Side-chain replacements in a nanobody against a Bifidobacterium ATPase-like protein

The target is an ATPase (AAA superfamily)-like protein from Bifidobacterium, possibly a single domain of it: MESADQLFTSQYRGNLYENMVVVEIVKRYQALGREPKLFYWRDSNKKEIDLIIEKGGRPLYAVEVKSSSSFNPKSFEILEDLAPDFGLPVDNRFVVYGGDESFATSHGQVIGITDLGRLVG

The starting binder is a nanobody of 122 residues: QVQLQESGGGSVQPGGSLTLSCAASGYDSRITHMGWFRQAPGKENEGVAAIKISDDSTTYADSVKGRFTISRDNAKDTVYLRMNSLKPEDTAIYYCASLATFGGRLNIWYYWGQGTQVTVSS

Predicted structure:
Amino acid sequence: MESADQLFTSQYRGNLYENMVVVEIVKRYQALGREPKLFYWRDSNKKEIDLIIEKGGRPLYAVEVKSSSSFNPKSFEILEDLAPDFGLPVDNRFVVYGGDESFATSHGQVIGITDLGRLVG
Amino acid sequence: QVQLQESGGGSVQPGGSLTLSCAASGYDSRITHMGWFRQAPGKENEGVAAIKISDDSTTYADSVKGRFTISRDNAKDTVYLRMNSLKPEDTAIYYCASLATFGGRLNIWYYWGQGTQVTVSS
């Protein structure tokens, strides 16, 4: 029997923004006739990556989702910690946020909600 | 693909009752649950109730336990939310949604209706 937290909110910590971003990513793949291979990651120390996108049986992108319309560089901290374990270079580390502008940083790529097509690999 | 359409919203006085309906059309073998979410003005969207397709087991948010009941009618592809003892804080847009599992690991509330307004006021 699933708890309310696990069913409604525990994967996404009490809000649906992450859920809706992932839905939009899936729709972008499906528009090209493809089914994406996605998973959520949590290690034994309870560190989490919101979304891993796979291609060809291996990790391709690691994604963190933030609802703020203002980008916070600290949003890359968990990706810097965990993405190397997946063999993912800086260019394949993404922060999706609530703002409109997309740009690269020394820590990875920042993607606004209008540019989610960049996550279709 | 699945489409969801809510109905049954409206205005009631505190202590009143309403039943919401969600008609589902289409098919997706990945769907494991149907559920209801709500969003009150100025607040985040929150889960209200869900029903598991495989065995009809139900899950409720603490704020609605004992007052709301989710059920479904397989013959009509319809999910219901019966709401009793309504309070002003139950005022919200109510959304029907389907939980789908991708790759056997990732659970996403993937299909959503357009919502139906419930207003509880004196």

The site on the target combines a largely hydrophobic helical surface (A4, L7, F8, L16, N19, M20, V22, V23, V26, K27, Q30), strand residues (K37 to Y40, L51, E54) and loop residues (S10 to Y12, E35). The nanobody initially meets it mainly through CDR3, with CDR2 and framework residues along the helices and a salt bridge from CDR1. Numbering is sequential along each chain and follows no antibody scheme.

All structures and binding effects described here are computed, and none is measured. Each round makes replacements in the nanobody and is compared with the incumbent, the best design up to that point.

Round 1. R to L at position 105 is combined with N to L at position 107, both in CDR3. The arginine packs against target F39, and the asparagine only grazes target Q11. The replacements are predicted to weaken binding, and the starting design stays. No reliable pose emerges. Two greasy side chains may suit this partly polar region poorly, but their effects cannot be separated.

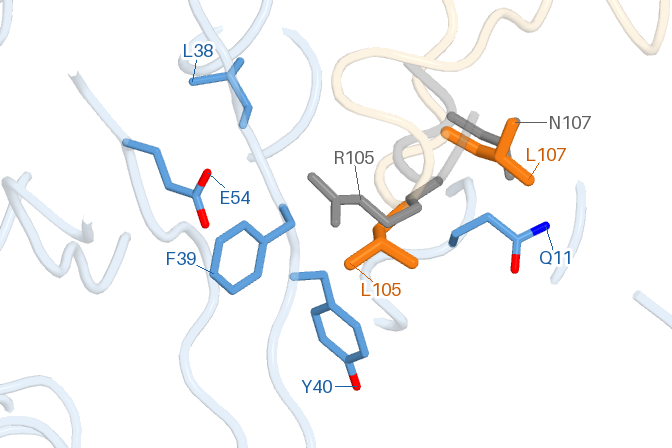
R to L at position 105 and N to L at 107, near target Q11 and F39, with old side chains gray, new ones orange and target residues blue. Dashes in these pictures mark polar contacts in a single prediction; a bond that most other predictions lack is treated as absent in the text.

Round 2. CDR3 receives G to S at position 103, I to V at 108 and Y to F at 110. The glycine has no stable contact, the isoleucine rests on target V22, and the tyrosine lies on target V23 and V26 while hydrogen bonding to Q30. The modelled interaction gets stronger, and all three are carried forward. S103 brushes target K37 to F39, V108 keeps V22, and F110 keeps both valines without the hydrogen bond. That bond appears dispensable, although no single replacement can claim the gain.

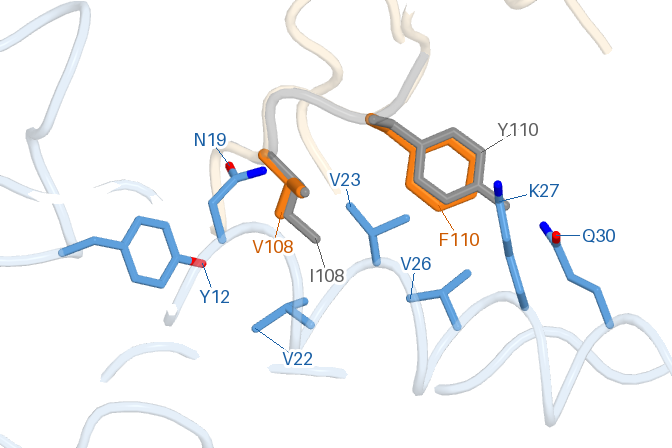
I to V at position 108 and Y to F at 110, with target V22, V23, V26 and Q30.

Round 3. The replacement is F to M at position 102, where the CDR3 phenylalanine packs against target V26. Computed binding is essentially unchanged, and the incumbent stays. Methionine makes the same contact, suggesting that a flexible hydrophobic chain serves about as well as a ring.

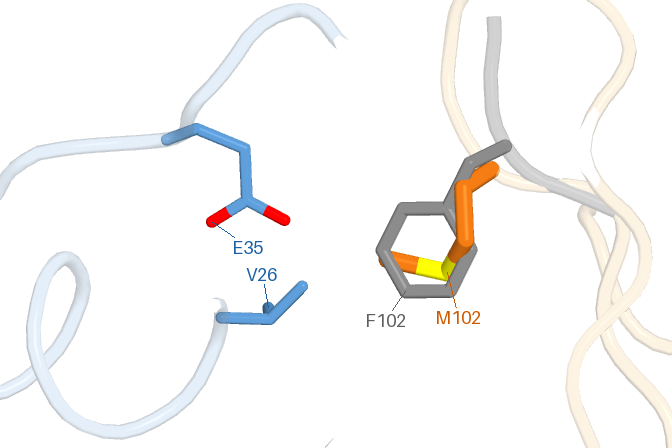
F to M at position 102, beside target V26 and E35.

Round 4. L to F at position 99 alters a CDR3 residue that makes only slight contact with target L7. Computed binding goes down sharply, and the variant is discarded. It has no dependable pose. So marginal a contact does not explain the loss, though the larger ring may crowd the nanobody's own loop.

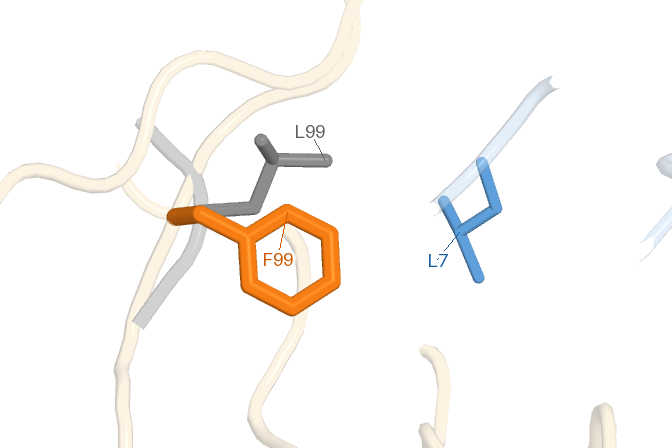
L to F at position 99 near target L7, with the variant laid onto the incumbent's pose.

Round 5. F to W at position 102 accompanies W to M at position 109. The phenylalanine touches target V26. The CDR3 tryptophan packs on target L7 and F8, hydrogen bonds to the backbone of L7, and bonds through its own backbone to N19. The variant is far inferior by the score and is dropped. The model cannot place it with confidence. Methionine lacks the broad ring and the ring NH of tryptophan, a plausible cause, although added bulk at 102 may contribute.

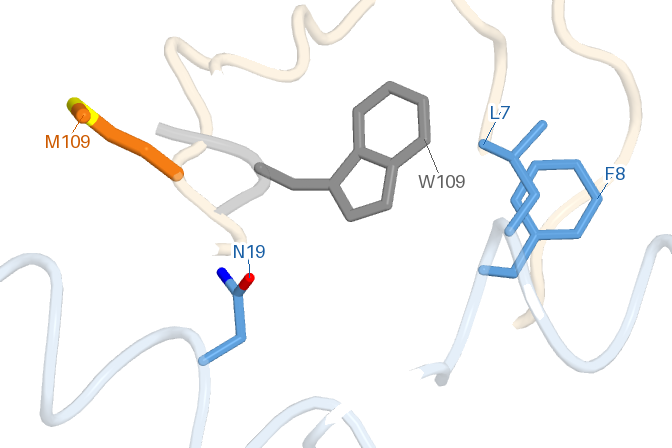
W to M at position 109 near target L7, F8 and N19, with the variant laid onto the incumbent's pose.

Round 6. The replacements are S to D at position 103 and L to I at position 106. The serine skims target K37 to F39, and the leucine packs on target L38. Together they are predicted to strengthen binding, and both enter the incumbent. I106 covers L38, F39 and Y40, and the nanobody's R105 regains packing on F39. D103 only brushes target P36 to L38, but brings a negative charge near K37. A closer fit to the strand and favorable charge could both contribute.

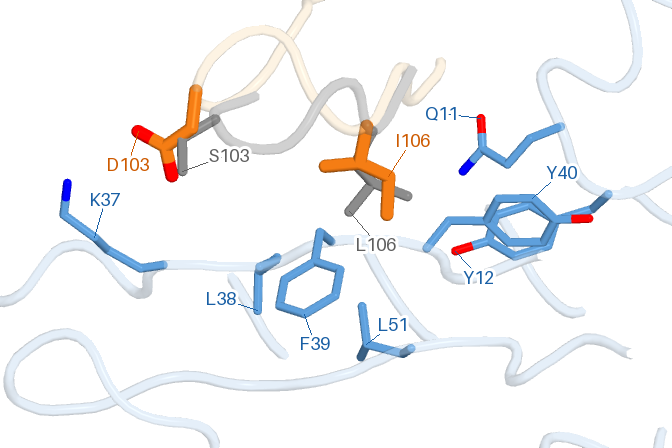
S to D at position 103 and L to I at 106, along target K37 to Y40.

Round 7. A to Y at position 50, in CDR2, is paired with D to Y at position 103. The alanine sits against target L7 and F8, and the aspartate lightly touches target P36 to L38. The modelled interaction gets weaker, so neither is kept. Y50 reaches target A4, D5 and F8 but loses L7, while Y103 barely meets the strand. The nanobody's H33 and T59 also lose L7, and its F37 loses L16. This pattern suggests that a large ring at 50 pushes the helical surface away, though the replacement at 103 confounds the test.

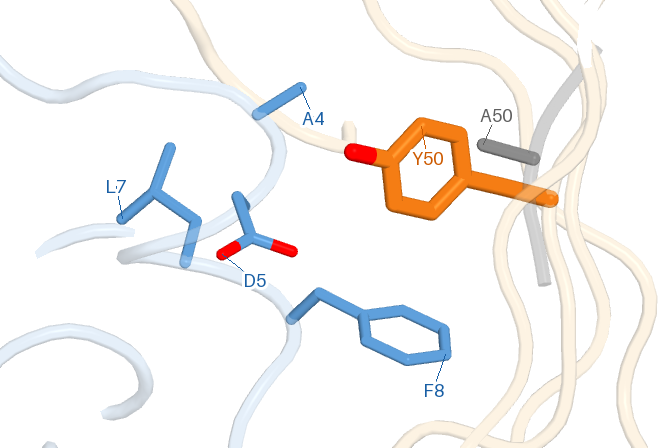
A to Y at position 50, against target A4, D5, L7 and F8.

Round 8. D to G at position 103 and I to L at position 106 restore the starting residues. The aspartate lies at the margin of target P36 to L38, and the isoleucine spans L38 to Y40. Computed binding goes down, and the incumbent stands. G103 hardly touches the strand, and L106 holds L38 and Y40 but not F39, which the nanobody's R105 also loses. As in round 6, aspartate and isoleucine seem to seat the loop better as a pair.

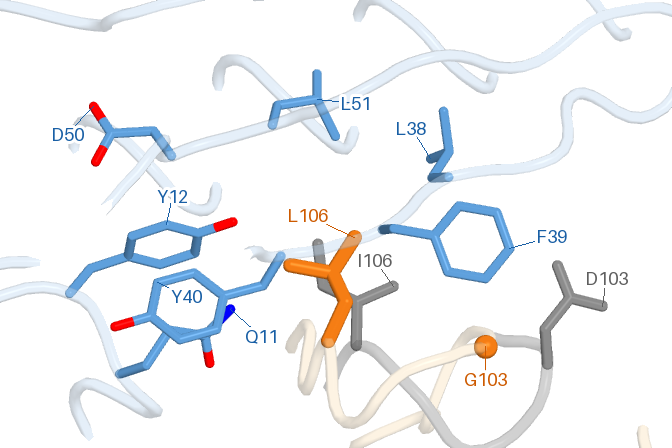
D to G at position 103 and I to L at 106, near target L38, F39 and Y40.

Round 9. R to E at position 105 reverses the charge of a residue that, in the incumbent, packs on target F39 and forms a salt bridge with target E54. The two designs are about level by the score, and arginine stays. E105 retains the packing without the bridge, and the nanobody's V108 gains target V23. The aliphatic stem of the side chain may matter more than its charge.

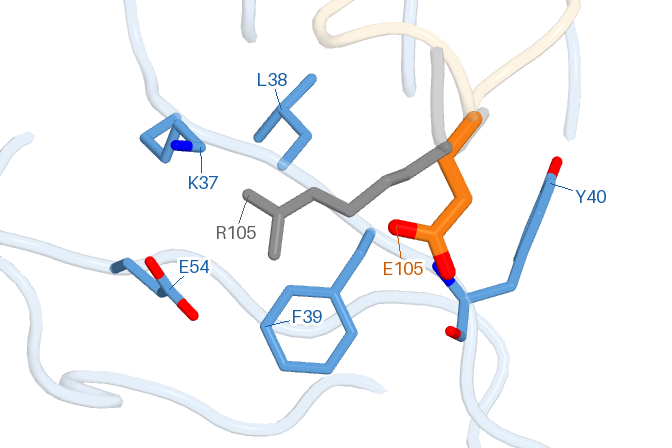
R to E at position 105, near target F39 and E54.

Round 10. W to L at position 109 replaces the residue that packs on target L7 and F8 and hydrogen bonds to L7 and N19. The modelled interaction gets much weaker, and the tryptophan is retained. No credible pose is found. This round isolates the position and suggests that hydrophobicity alone is insufficient, since leucine supplies neither a flat ring nor a side-chain hydrogen bond donor.

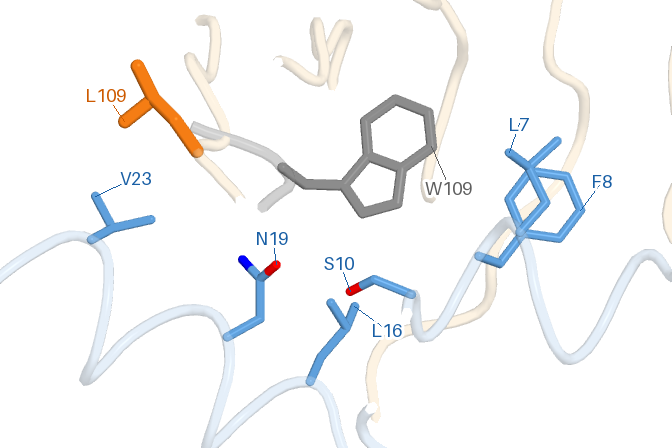
W to L at position 109 near target L7, F8 and N19, with the variant laid onto the incumbent's pose.

Round 11. This round makes R to V at position 105, W to T at 109 and F to V at 110. The arginine engages target F39 and E54, the tryptophan L7, F8 and N19, and the phenylalanine V23, V26 and K27. The set is predicted to weaken binding greatly and is rejected. Its placement on the target is uncertain. All three new side chains are short and branched, and probably leave gaps, though round 10 suggests that losing the tryptophan could suffice.

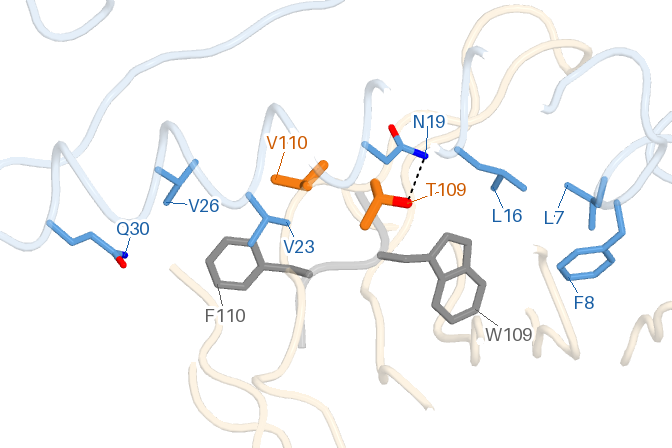
W to T at position 109 and F to V at 110, near target L7, F8, V23 and V26.

Round 12. R to H at position 30, in CDR1, joins R to Q at 105 and F to L at 110. The arginines form salt bridges with target E35 and E54 respectively, R105 also packs on F39, and the phenylalanine covers V23, V26 and K27. The variant is inferior by the score and is not adopted. H30 barely reaches E35, Q105 only grazes Y40, and L110 keeps just the valines. The nanobody's Q1 and F102 pick up target Q30 and L38, but its F37 and N45 lose L16, its A50 loses L7, and its D28 approaches the like-charged E35. The binder seems to shift as a whole, for which no one replacement can be blamed.

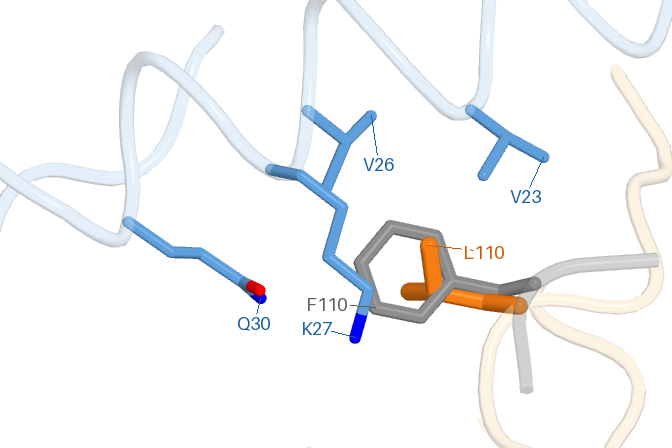
F to L at position 110, with target V23, V26, K27 and Q30.

Round 13. A to Y at position 50 is combined with I to Y at 106 and W to H at 109. The alanine and tryptophan share target L7 and F8, and the isoleucine lies along target L38 to Y40. Computed binding goes down steeply, leaving the incumbent in place. The variant yields no trustworthy pose. Histidine may be too small to stand in for tryptophan, and either tyrosine may add crowding.

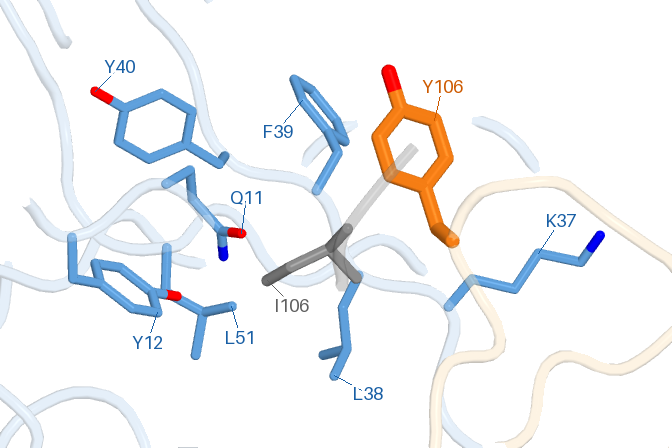
I to Y at position 106 near target L38 to Y40, with the variant laid onto the incumbent's pose.

Round 14. T to I at position 32 changes a CDR1 residue with no consistent target contact. The modelled interaction gets stronger, and the variant becomes the incumbent. The isoleucine has no steady contact either, so the interface does not explain the gain. Better packing within the nanobody is one conjecture.

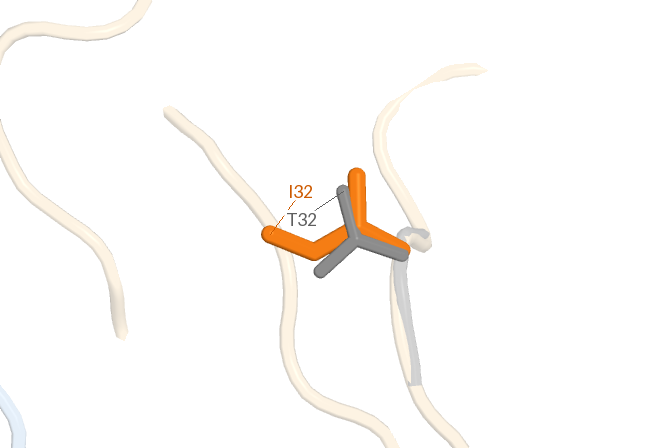
T to I at position 32, with no target residue close enough to be drawn.

Round 15. The replacement is F to I at position 110, whose ring in this incumbent lies on target V23 and V26. It is predicted to weaken binding severely, and phenylalanine stays. The complex cannot be modelled with confidence. Leucine here retains a pose, whereas valine and isoleucine variants do not, so branching next to the backbone may be unsuitable, although only isoleucine is tested alone.

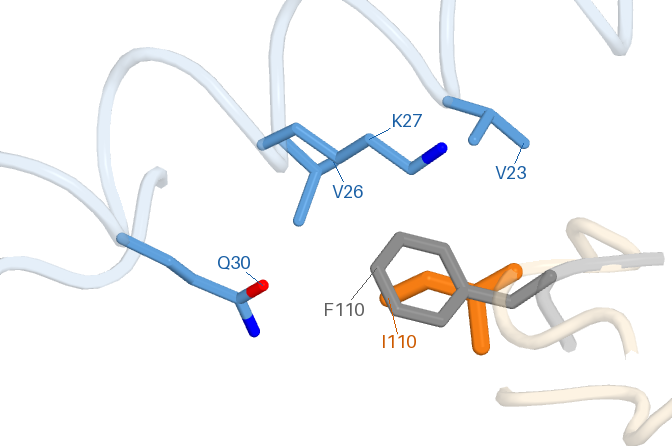
F to I at position 110, near target V23, V26, K27 and Q30.

Round 16. R to Y at position 105 removes the arginine that packs on target F39 and pairs with E54. Computed binding goes down, and the replacement is discarded. Y105 keeps F39 and makes a backbone hydrogen bond to target Q11, while the nanobody's V108 and F110 gain V23 and K27 respectively. However, its D103 loses the salt bridge to target K37 present in this incumbent. Because glutamate is tolerated at 105, losing E54 is an unlikely sole cause, and the rigid ring may instead displace the loop.

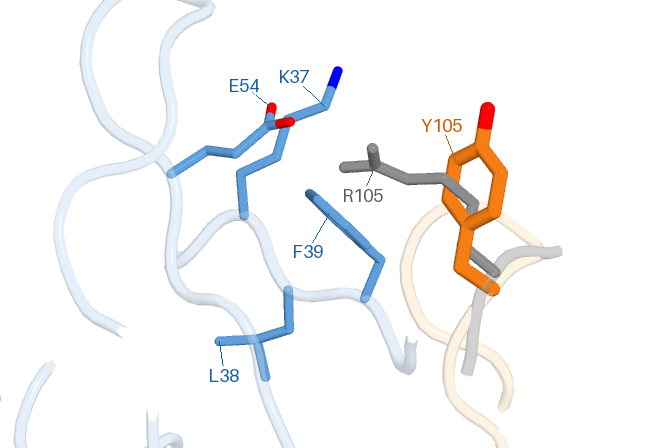
R to Y at position 105, near target K37, F39 and E54.

Round 17. V to L at position 108 alters the CDR3 residue resting on target V22. The variant is superior by the score and is carried forward. L108 reaches both V22 and V23, and the nanobody's F110 adds target K27. The longer side chain probably fills the hydrophobic space along this helix more completely.

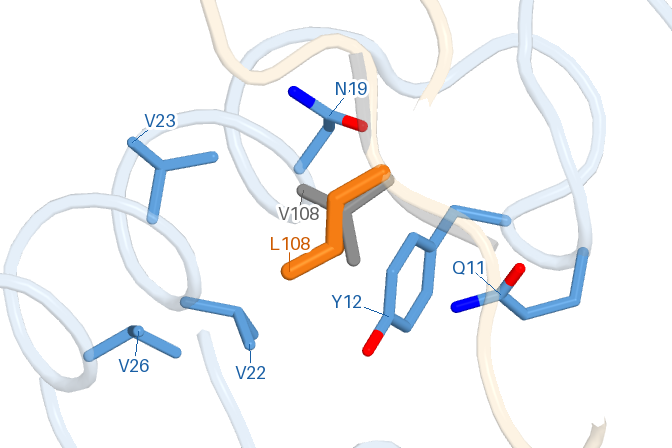
V to L at position 108, against target V22 and V23.

The best design overall is that of round 17, with a confidently modelled interface and predicted binding far stronger than at the start. It carries T to I at position 32, G to D at 103, L to I at 106, I to L at 108 and Y to F at 110: QVQLQESGGGSVQPGGSLTLSCAASGYDSRIIHMGWFRQAPGKENEGVAAIKISDDSTTYADSVKGRFTISRDNAKDTVYLRMNSLKPEDTAIYYCASLATFDGRINLWFYWGQGTQVTVSS

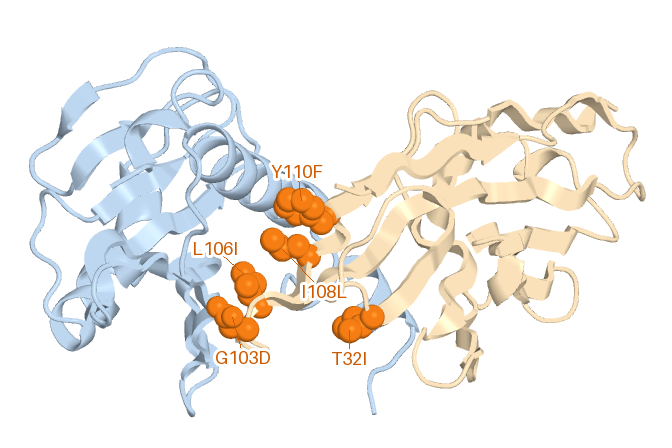
The whole final complex, with the target pale blue, the binder pale orange and side chains that differ from the start shown as orange spheres.

The predictions favor a binder that covers the target's hydrophobic helices while engaging the neighboring strand. On the helices, they favor tryptophan at nanobody position 109, packing on target L7 and F8 and hydrogen bonding to their backbone, with leucine at 108 against V22 and V23 and phenylalanine at 110 across V23, V26 and K27. Small alanine at 50 suits L7 and F8, and the framework's F37, N45 and W112 cover target L16.

Along the strand, the favored combination is isoleucine at 106 on target L38 and F39 with aspartate at 103 opposite K37. Position 105 appears to need an unbranched stem against F39, with either charge tolerated. The final design also keeps R30 paired with target E35 and N107 making backbone hydrogen bonds to target S10 and Q11. Isoleucine at 32 is favored without touching the target.

The predictions argue against replacing W109, since every variant lacking it loses a reliable pose. They also disfavor isoleucine at 110, phenylalanine at 99, tyrosine at 105 and, less certainly, a large ring at 50.